Stepwise changes to a nanobody against a putative zinc ribbon protein

The target is a bacterial putative zinc ribbon domain-containing protein, possibly one domain of it.

Target sequence: MDFCQSCGMPLENPGDHGTGSDGGIDNDYWCHCLVAGRFTEPDITMEEMIDKVVGYMENHADIPKGQARPMLVTFMPTLKRWKGEGYFPPTLKHKN

Starting nanobody, numbered sequentially along the chain: EVQLVESGGGLVQAGGSLRLSCVASGINLSKNMIAWYRQPPGNERDWVATIVKDIIIIADSVKGRFTVSRDNAKNTLYLQMNSLEPEDTATYYCWDMYNGIWGQGTLVTVSS

A model of the two together, with the target as the first chain:
Amino acid sequence: MDFCQSCGMPLENPGDHGTGSDGGIDNDYWCHCLVAGRFTEPDITMEEMIDKVVGYMENHADIPKGQARPMLVTFMPTLKRWKGEGYFPPTLKHKN
Amino acid sequence: EVQLVESGGGLVQAGGSLRLSCVASGINLSKNMIAWYRQPPGNERDWVATIVKDIIIIADSVKGRFTVSRDNAKNTLYLQMNSLEPEDTATYYCWDMYNGIWGQGTLVTVSS
């Protein structure tokens, strides 16, 4: 299973994938994270994204409160968006 | 139906090693995010390690002593525990993060 390189959401079906500026399927990002080649939340920090995903998991997964964050703090930095390489979706590379 | 079954727990002396197994059915382990958690007696479950595709992340408290591997042909996740300490005594669970499914757990007791 592929997963979003911004938030970790599973990408099981083509409809789960984000889109490039040409409307094509992006292989790295979830449809709610990348639209038309742009991050939907371009200014969100990694810590803020961790907060959001912790909240989602604690509300929708059967996980004890406070037990998602240690894992996400370790996992999030491994994703392309947060590795510090300045990963750009292909479309963002072509903008100004 | 998704099921996760842990095994391999038991009594081991401090400094010893043990390998736990988590056998999955109803999901493909190579495609899901699967984690090990542990619950020490009288405490809450603590995260131990996670595997997703080719990424393995391990909690700082056990880094360097515990490792994770996967056998895709057997649809089985392993937790190799080395240099065990009494503080590692717990019931160990595997967990499918996206489906919210826990295994029944396997007890590990580390004696002094």
């Amino acid at each position: 299973m592929d997963f979003c390189q911004s938030c970790g959401m599973p990408l099981e079906n083509p409809g789960d994938h984000g889109t490039g500026s040409d409307g094509g399927i992006d292989n790295d990002y979830w449809c709610h994270c990348l639209v038309a080649g742009r991050f939907t939340e371009p200014d969100i920090t990694m810590e803020e994204m961790i907060d959001k995903v912790v909240g989602y998991m604690e509300n929708h997964a059967d996980i004890p409160k406070g037990q998602a964050r240690p894992m996400l703090v370790t996992f999030m930095p491994t994703l392309k968006r947060w590795k510090g390489e300045g990963y750009f979706p292909p479309t963002l590379k072509h903008k100004n | 139906e998704v099921q996760l079954v842990e095994s391999g727990g038991g009594l081991v002396q401090a400094g010893g090693s043990l390998r736990l197994s988590c056998v999955a059915s109803g999901i493909n382990l190579s495609k899901n995010m699967i984690a090990w958690y542990r619950q020490p007696p009288g405490n809450e479950r603590d995260w131990v390690a996670t595997i997703v595709k080719d990424i393995i992340i391990i909690a700082d408290s056990v880094k360097g002593r515990f490792t994770v591997s996967r056998d895709n042909a057997k649809n089985t996740l392993y937790l190799q525990m080395n240099s065990l300490e009494p503080e590692d005594t717990a019931t160990y669970y595997c967990w499918d993060m996206y489906n919210g499914i826990w295994g029944q757990g396997t007890l590990v007791t580390v004696s002094s």

All structures and binding effects here are inferred by computation, not observed.

The first mutant is I57G, at a CDR2 isoleucine that rests on the target's helical Met71, Thr74 and Phe75. This variant is predicted to bind less tightly than the starting design, which remains the incumbent. It cannot be placed reliably on the target, but glycine presumably leaves that largely hydrophobic patch uncovered.

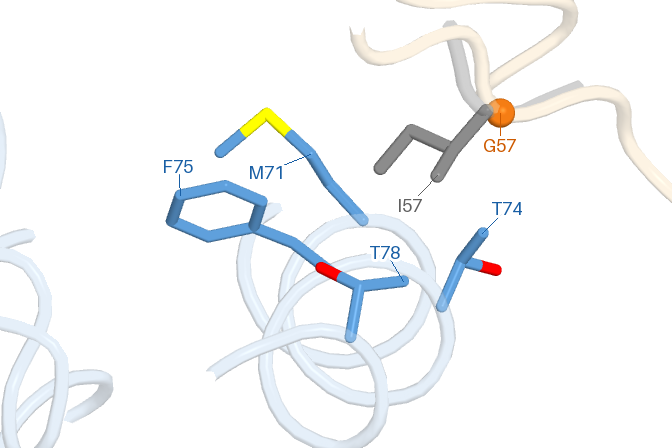
I57G beside target Met71, Thr74 and Phe75, with the old side chain gray, the new residue orange and target residues blue. Only one of the repeated predictions is pictured each time, with dashes for its possible hydrogen bonds; the text follows the consensus of the predictions, so the two can differ.

Next come M33F and Y98Q. Binder Met33 in CDR1 touches target Phe75, and Tyr98 in CDR3 touches target Met1 and Pro10. Predicted binding improves greatly, and both changes are kept. Phe33 reaches target Phe3, Met71 and Phe75, Gln98 retains target Pro10, and binder Trp95 gains a hydrogen bond to the target's Ala61 backbone. The ring probably fills the hydrophobic surface better, though the changes share the credit.

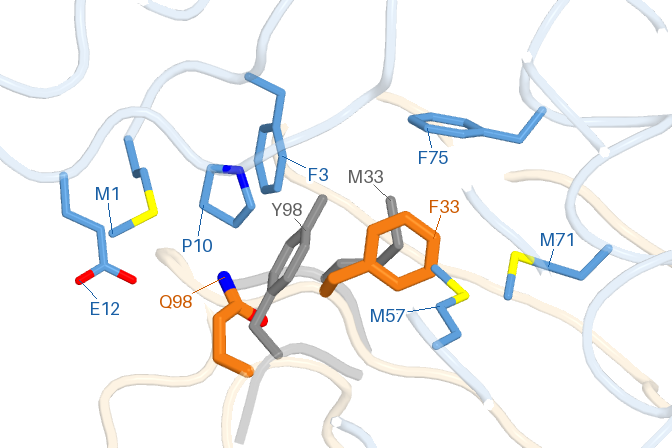
M33F and Y98Q with target Met1, Phe3, Pro10, Met71 and Phe75.

I55L and I57L alter CDR2, where Ile55 meets target Phe75 and Thr78, and Ile57 meets target Thr74 and Phe75. What the pair does, in the model, is leave binding about as it was, so the incumbent stays. Leu55 trades target Thr78 for Phe3, while Leu57 keeps the same partners. Similar size and hydrophobicity may explain the tie.

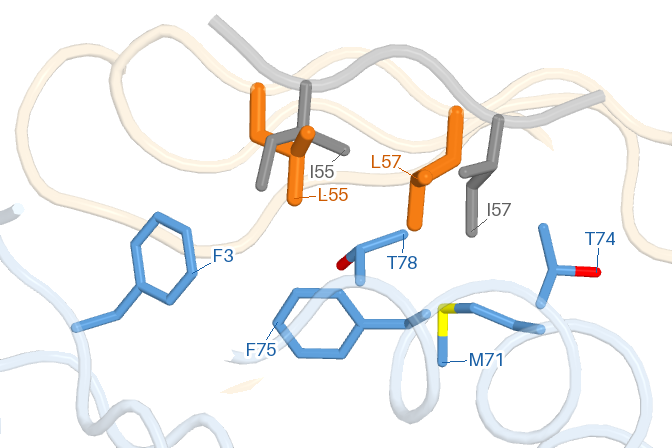
I55L and I57L with target Phe3, Thr74, Phe75 and Thr78.

N32Y and I57W replace CDR1 Asn32, which grazes target Phe3, and binder Ile57, which lies against target Thr74 and Phe75. The pair seems highly unfavorable to predicted binding and is dropped. No dependable bound structure emerges. Tryptophan may be too bulky beside the helix, but the tyrosine could also be responsible.

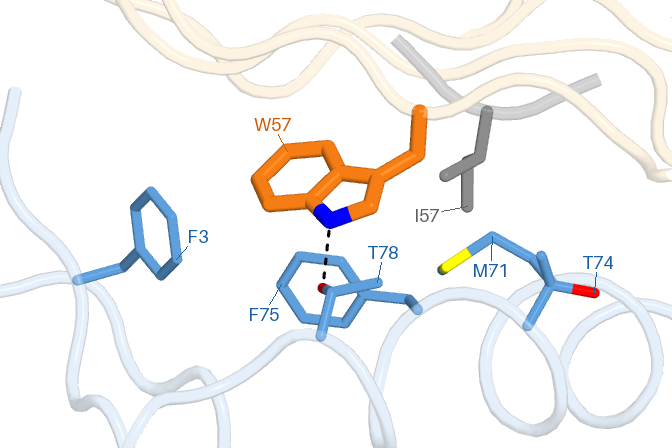
I57W with target Met71, Thr74, Phe75 and Thr78.

K53G removes a CDR2 lysine that forms a salt bridge with target Asp2. Once it is introduced, the modelled interaction strengthens, and this mutant becomes the incumbent. Gly53 only brushes target Met1, but binder Val52 gains target Met1 and binder Ile55 gains target Phe3. Glycine may let the loop settle its hydrophobic neighbors closer, outweighing the lost charge pair.

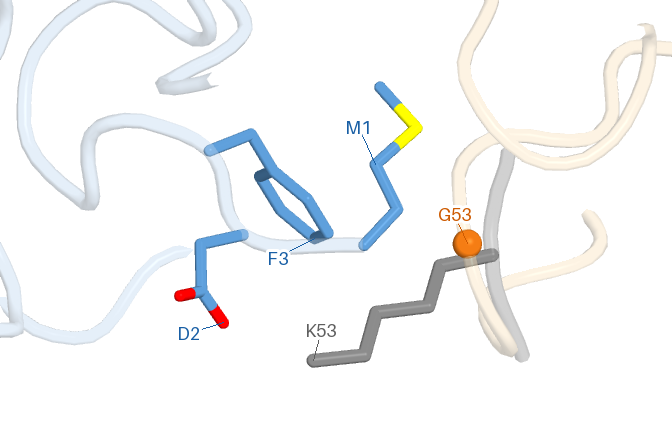
K53G with target Met1, Asp2 and Phe3.

G100F puts a ring on a CDR3 glycine that skims target Ala61 and Asp62. With the incumbent as baseline, it sharply lowers predicted affinity and is discarded. Phe100 hardly engages target Asp62, while binder Phe33 loses target Met57, binder Tyr37 loses target Ile63, and binder Trp95 loses its hydrogen bond. The bulk probably displaces the core of the interface.

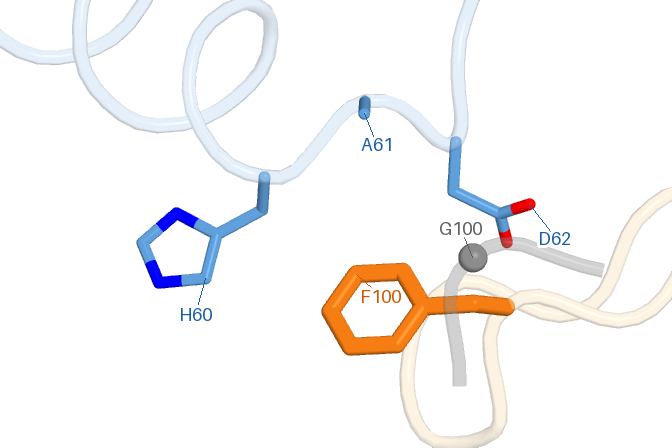
G100F with target His60, Ala61 and Asp62.

I57T and W95L follow. Binder Ile57 covers target Thr74 and Phe75, while CDR3 Trp95 sits among target Met57, Ala61, Ile63 and Met71 and bonds to the Ala61 backbone. This variant is expected to bind less tightly than the incumbent, which stays. Thr57 keeps only target Thr74, and Leu95 only target Ala61 and Ile63, without the hydrogen bond. Both smaller side chains plausibly give up useful packing.

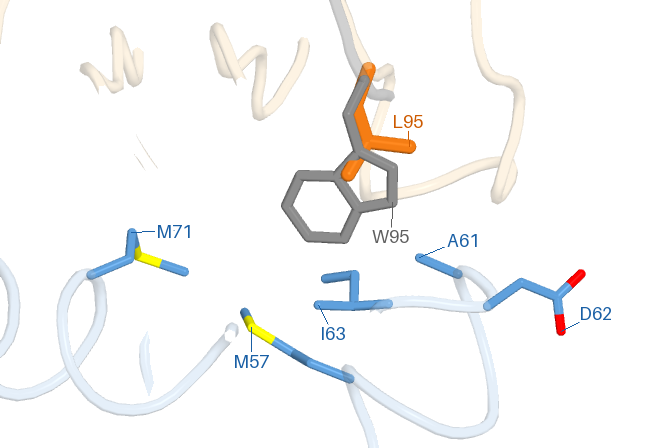
W95L with target Met57, Ala61, Ile63 and Met71.

K31I and V52Q change CDR1 Lys31, in faint contact with target Met1, and CDR2 Val52, nestled against target Met1, Phe3 and Phe75. Computed binding deteriorates, and neither is kept. Ile31 merely grazes target Asp2 and Glu12. Gln52 retains target Phe3 and bonds to the target's Gly8 backbone, which may not repay the hydrophobic contact it loses.

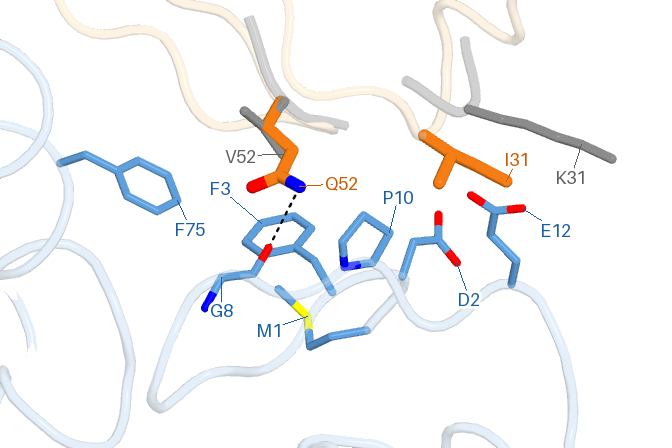
K31I and V52Q with target Met1, Phe3, Gly8, Glu12 and Phe75.

I57L and N99S pair a change at the isoleucine over target Thr74 and Phe75 with one at a CDR3 asparagine lacking any lasting contact. Their effect is to reduce predicted binding, so the incumbent stands. Leu57 keeps the same partners and Ser99 stays free, yet binder Phe33 loses target Met57, binder Ile55 loses target Phe75, and binder Trp95 loses its hydrogen bond. Contacts at the changed positions do not explain this.

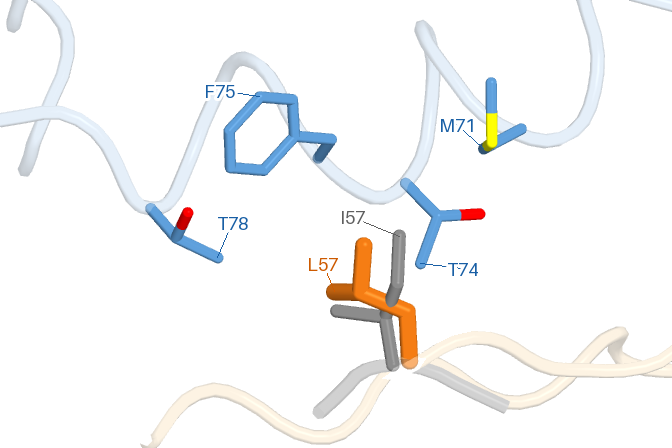
I57L with target Met71, Thr74, Phe75 and Thr78.

N32R and G100D add charges where binder Asn32 lightly meets target Met1 and binder Gly100 lightly meets target Ala61 and Asp62. Placed in the incumbent, they appear unfavorable to modelled binding and are set aside. Arg32 brushes target Phe3, and Asp100 presses against target Ala61 and Asp62, bonding to the latter's backbone. Binder Phe33 loses target Met57 and binder Val52 loses target Met1, suggesting that the new contacts cost better ones.

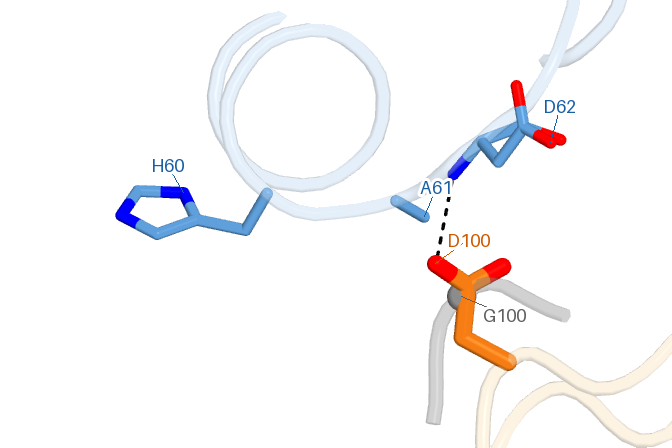
G100D with target His60, Ala61 and Asp62.

F33M and G53K restore starting residues where binder Phe33 now spans target Met57, Met71 and Phe75, and binder Gly53 skims target Met1. Once they are in, the predicted interaction weakens greatly, and the incumbent stays. Lys53 regains the salt bridge to target Asp2, but Met33 misses target Met57 and binder Trp95 loses its hydrogen bond. The charge pair apparently cannot compensate.

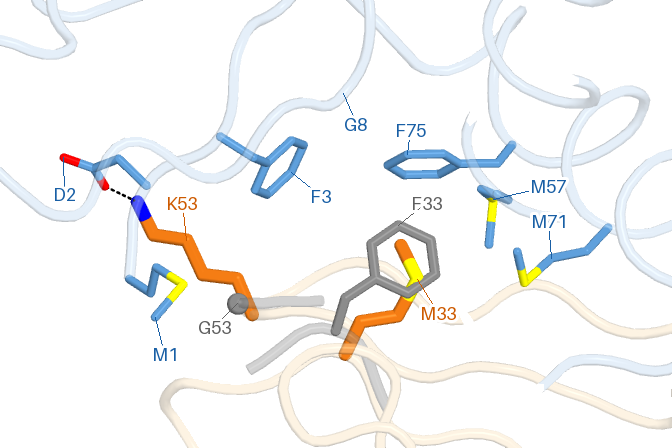
F33M and G53K with target Asp2, Phe3, Met57, Met71 and Phe75.

F33M and Q98Y replace that same phenylalanine and binder Gln98, which leans on target Pro10. Relative to the incumbent, they lower computed affinity by a wide margin and are dropped. Tyr98 keeps target Pro10 and bonds to the target's Gly8 backbone, but Met33 again misses target Met57, and the binder's Trp95 bond again disappears. The repetition points toward position 33 without isolating it.

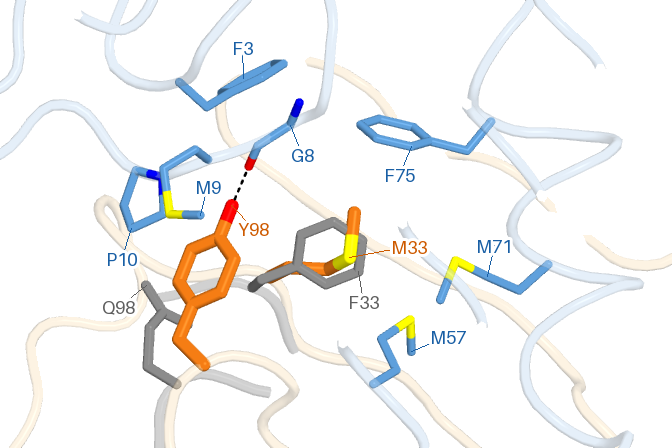
F33M and Q98Y with target Gly8, Pro10, Met57, Met71 and Phe75.

F33I alone swaps the ring lying against target Met57, Met71 and Phe75 for a branched side chain. This variant is predicted to bind far less tightly than the incumbent and is not kept. Its placement is too uncertain for contacts to be read. Hydrophobicity alone seems insufficient here, and the ring's reach and flat face probably matter.

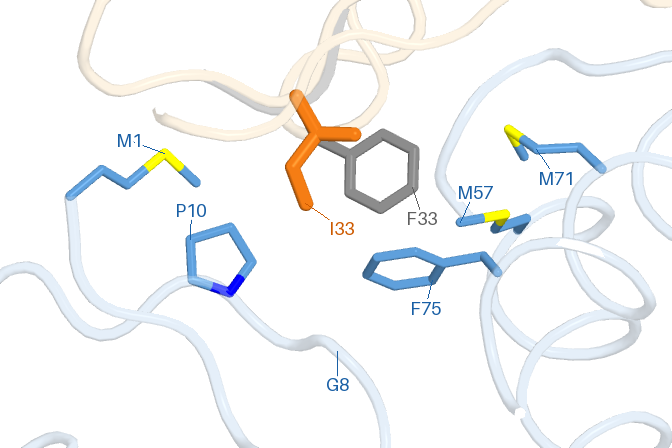
F33I laid onto the earlier design's pose, with target Met57, Met71 and Phe75.

I55L and I58Y alter CDR2, where Ile55 touches target Phe3 and Phe75 and Ile58 has no consistent partner. Predicted binding improves, and this mutant becomes the incumbent. Leu55 keeps the same partners, and Tyr58 just reaches target Thr74. The contacts do little to explain the gain, and neither change is tested alone.

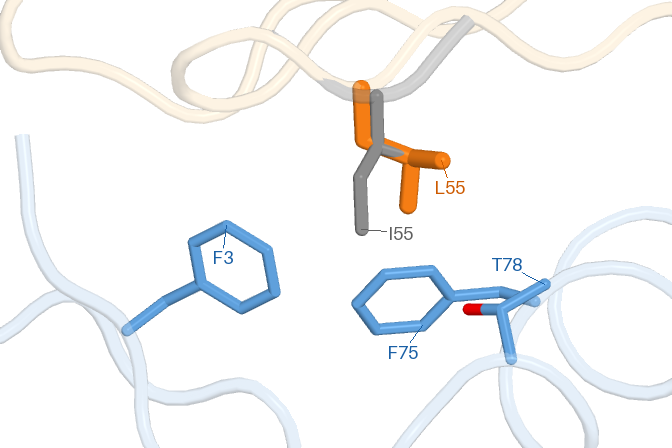
I55L with target Phe3, Phe75 and Thr78.

T50V and V52F also fall in CDR2, where Thr50 touches target Met71 and Val52 touches target Met1, Phe3 and Phe75. What they do is reduce expected binding, so the incumbent holds. Val50 retains target Met71 and Phe52 trades target Met1 for Pro10, while binder Trp95 loses target Met71 and binder Met97 loses target Pro10. The added ring may crowd CDR3 away from its partners.

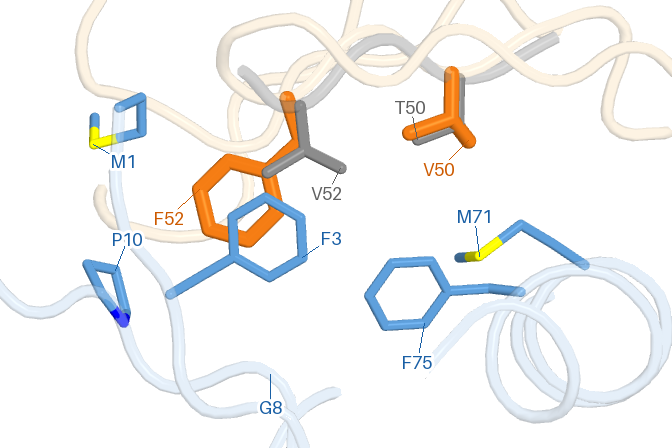
T50V and V52F with target Met1, Phe3, Pro10, Met71 and Phe75.

A35G and G53R change CDR1 Ala35, which grazes target Met71, and binder Gly53, which grazes target Met1. Together they seem strongly unfavorable to predicted binding and are discarded. Gly35 has no stable contact, and Arg53 lies against target Asp2 and Phe3, forming a salt bridge with the aspartate. Binder Phe33 shifts from target Met57 and Met71 toward Phe3 and Pro10, so either change may draw the binder off the methionine patch.

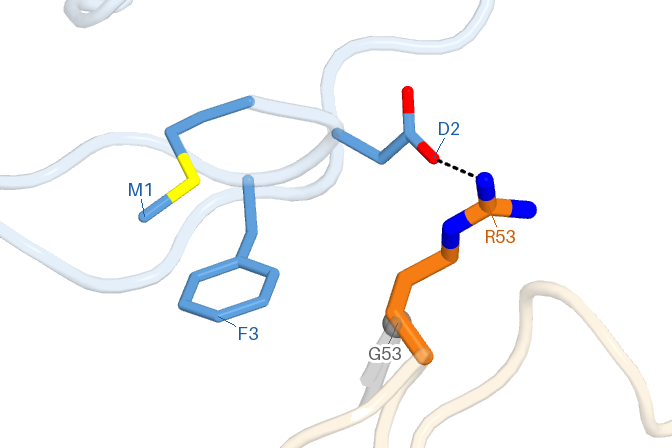
G53R with target Met1, Asp2 and Phe3.

The best design overall carries M33F, K53G, I55L, I58Y and Y98Q. It is predicted to bind far better than the start, with a confidently modelled interface.

Final sequence: EVQLVESGGGLVQAGGSLRLSCVASGINLSKNFIAWYRQPPGNERDWVATIVGDLIIYADSVKGRFTVSRDNAKNTLYLQMNSLEPEDTATYYCWDMQNGIWGQGTLVTVSS

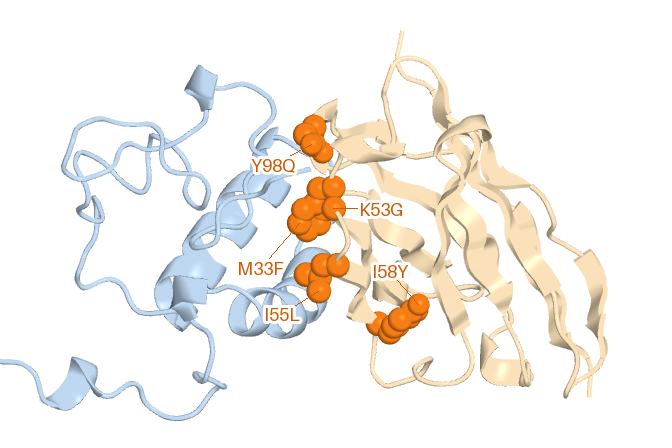
The final complex, with the target pale blue, the binder pale orange and side chains that differ from the start as orange spheres.

The predictions favor a binder that covers the target's hydrophobic surface around Met57, Ile63, Met71 and Phe75. At its center they favor phenylalanine at binder position 33 and, on less direct evidence, tryptophan at 95, which adds a hydrogen bond to the target's Ala61 backbone. Medium aliphatic side chains suit binder positions 52, 55 and 57, facing target Phe3, Thr74 and Phe75, and glycine suits 53 and 100. Binder Gln98 and Tyr58 are supported only as members of pairs. Framework Tyr37, Trp47 and Trp102, never varied, complete the interface along the target's Asp62 to Thr74 stretch.

The predictions disfavor removing the ring at binder position 33, stripping the side chain from 57, adding bulk at 100 and placing long basic residues at 53. Paired changes also caution against polar or oversized residues at 52 and 57. Across these mutants, preserving the hydrophobic core tends to serve predicted binding better than adding a salt bridge or hydrogen bond at its edge.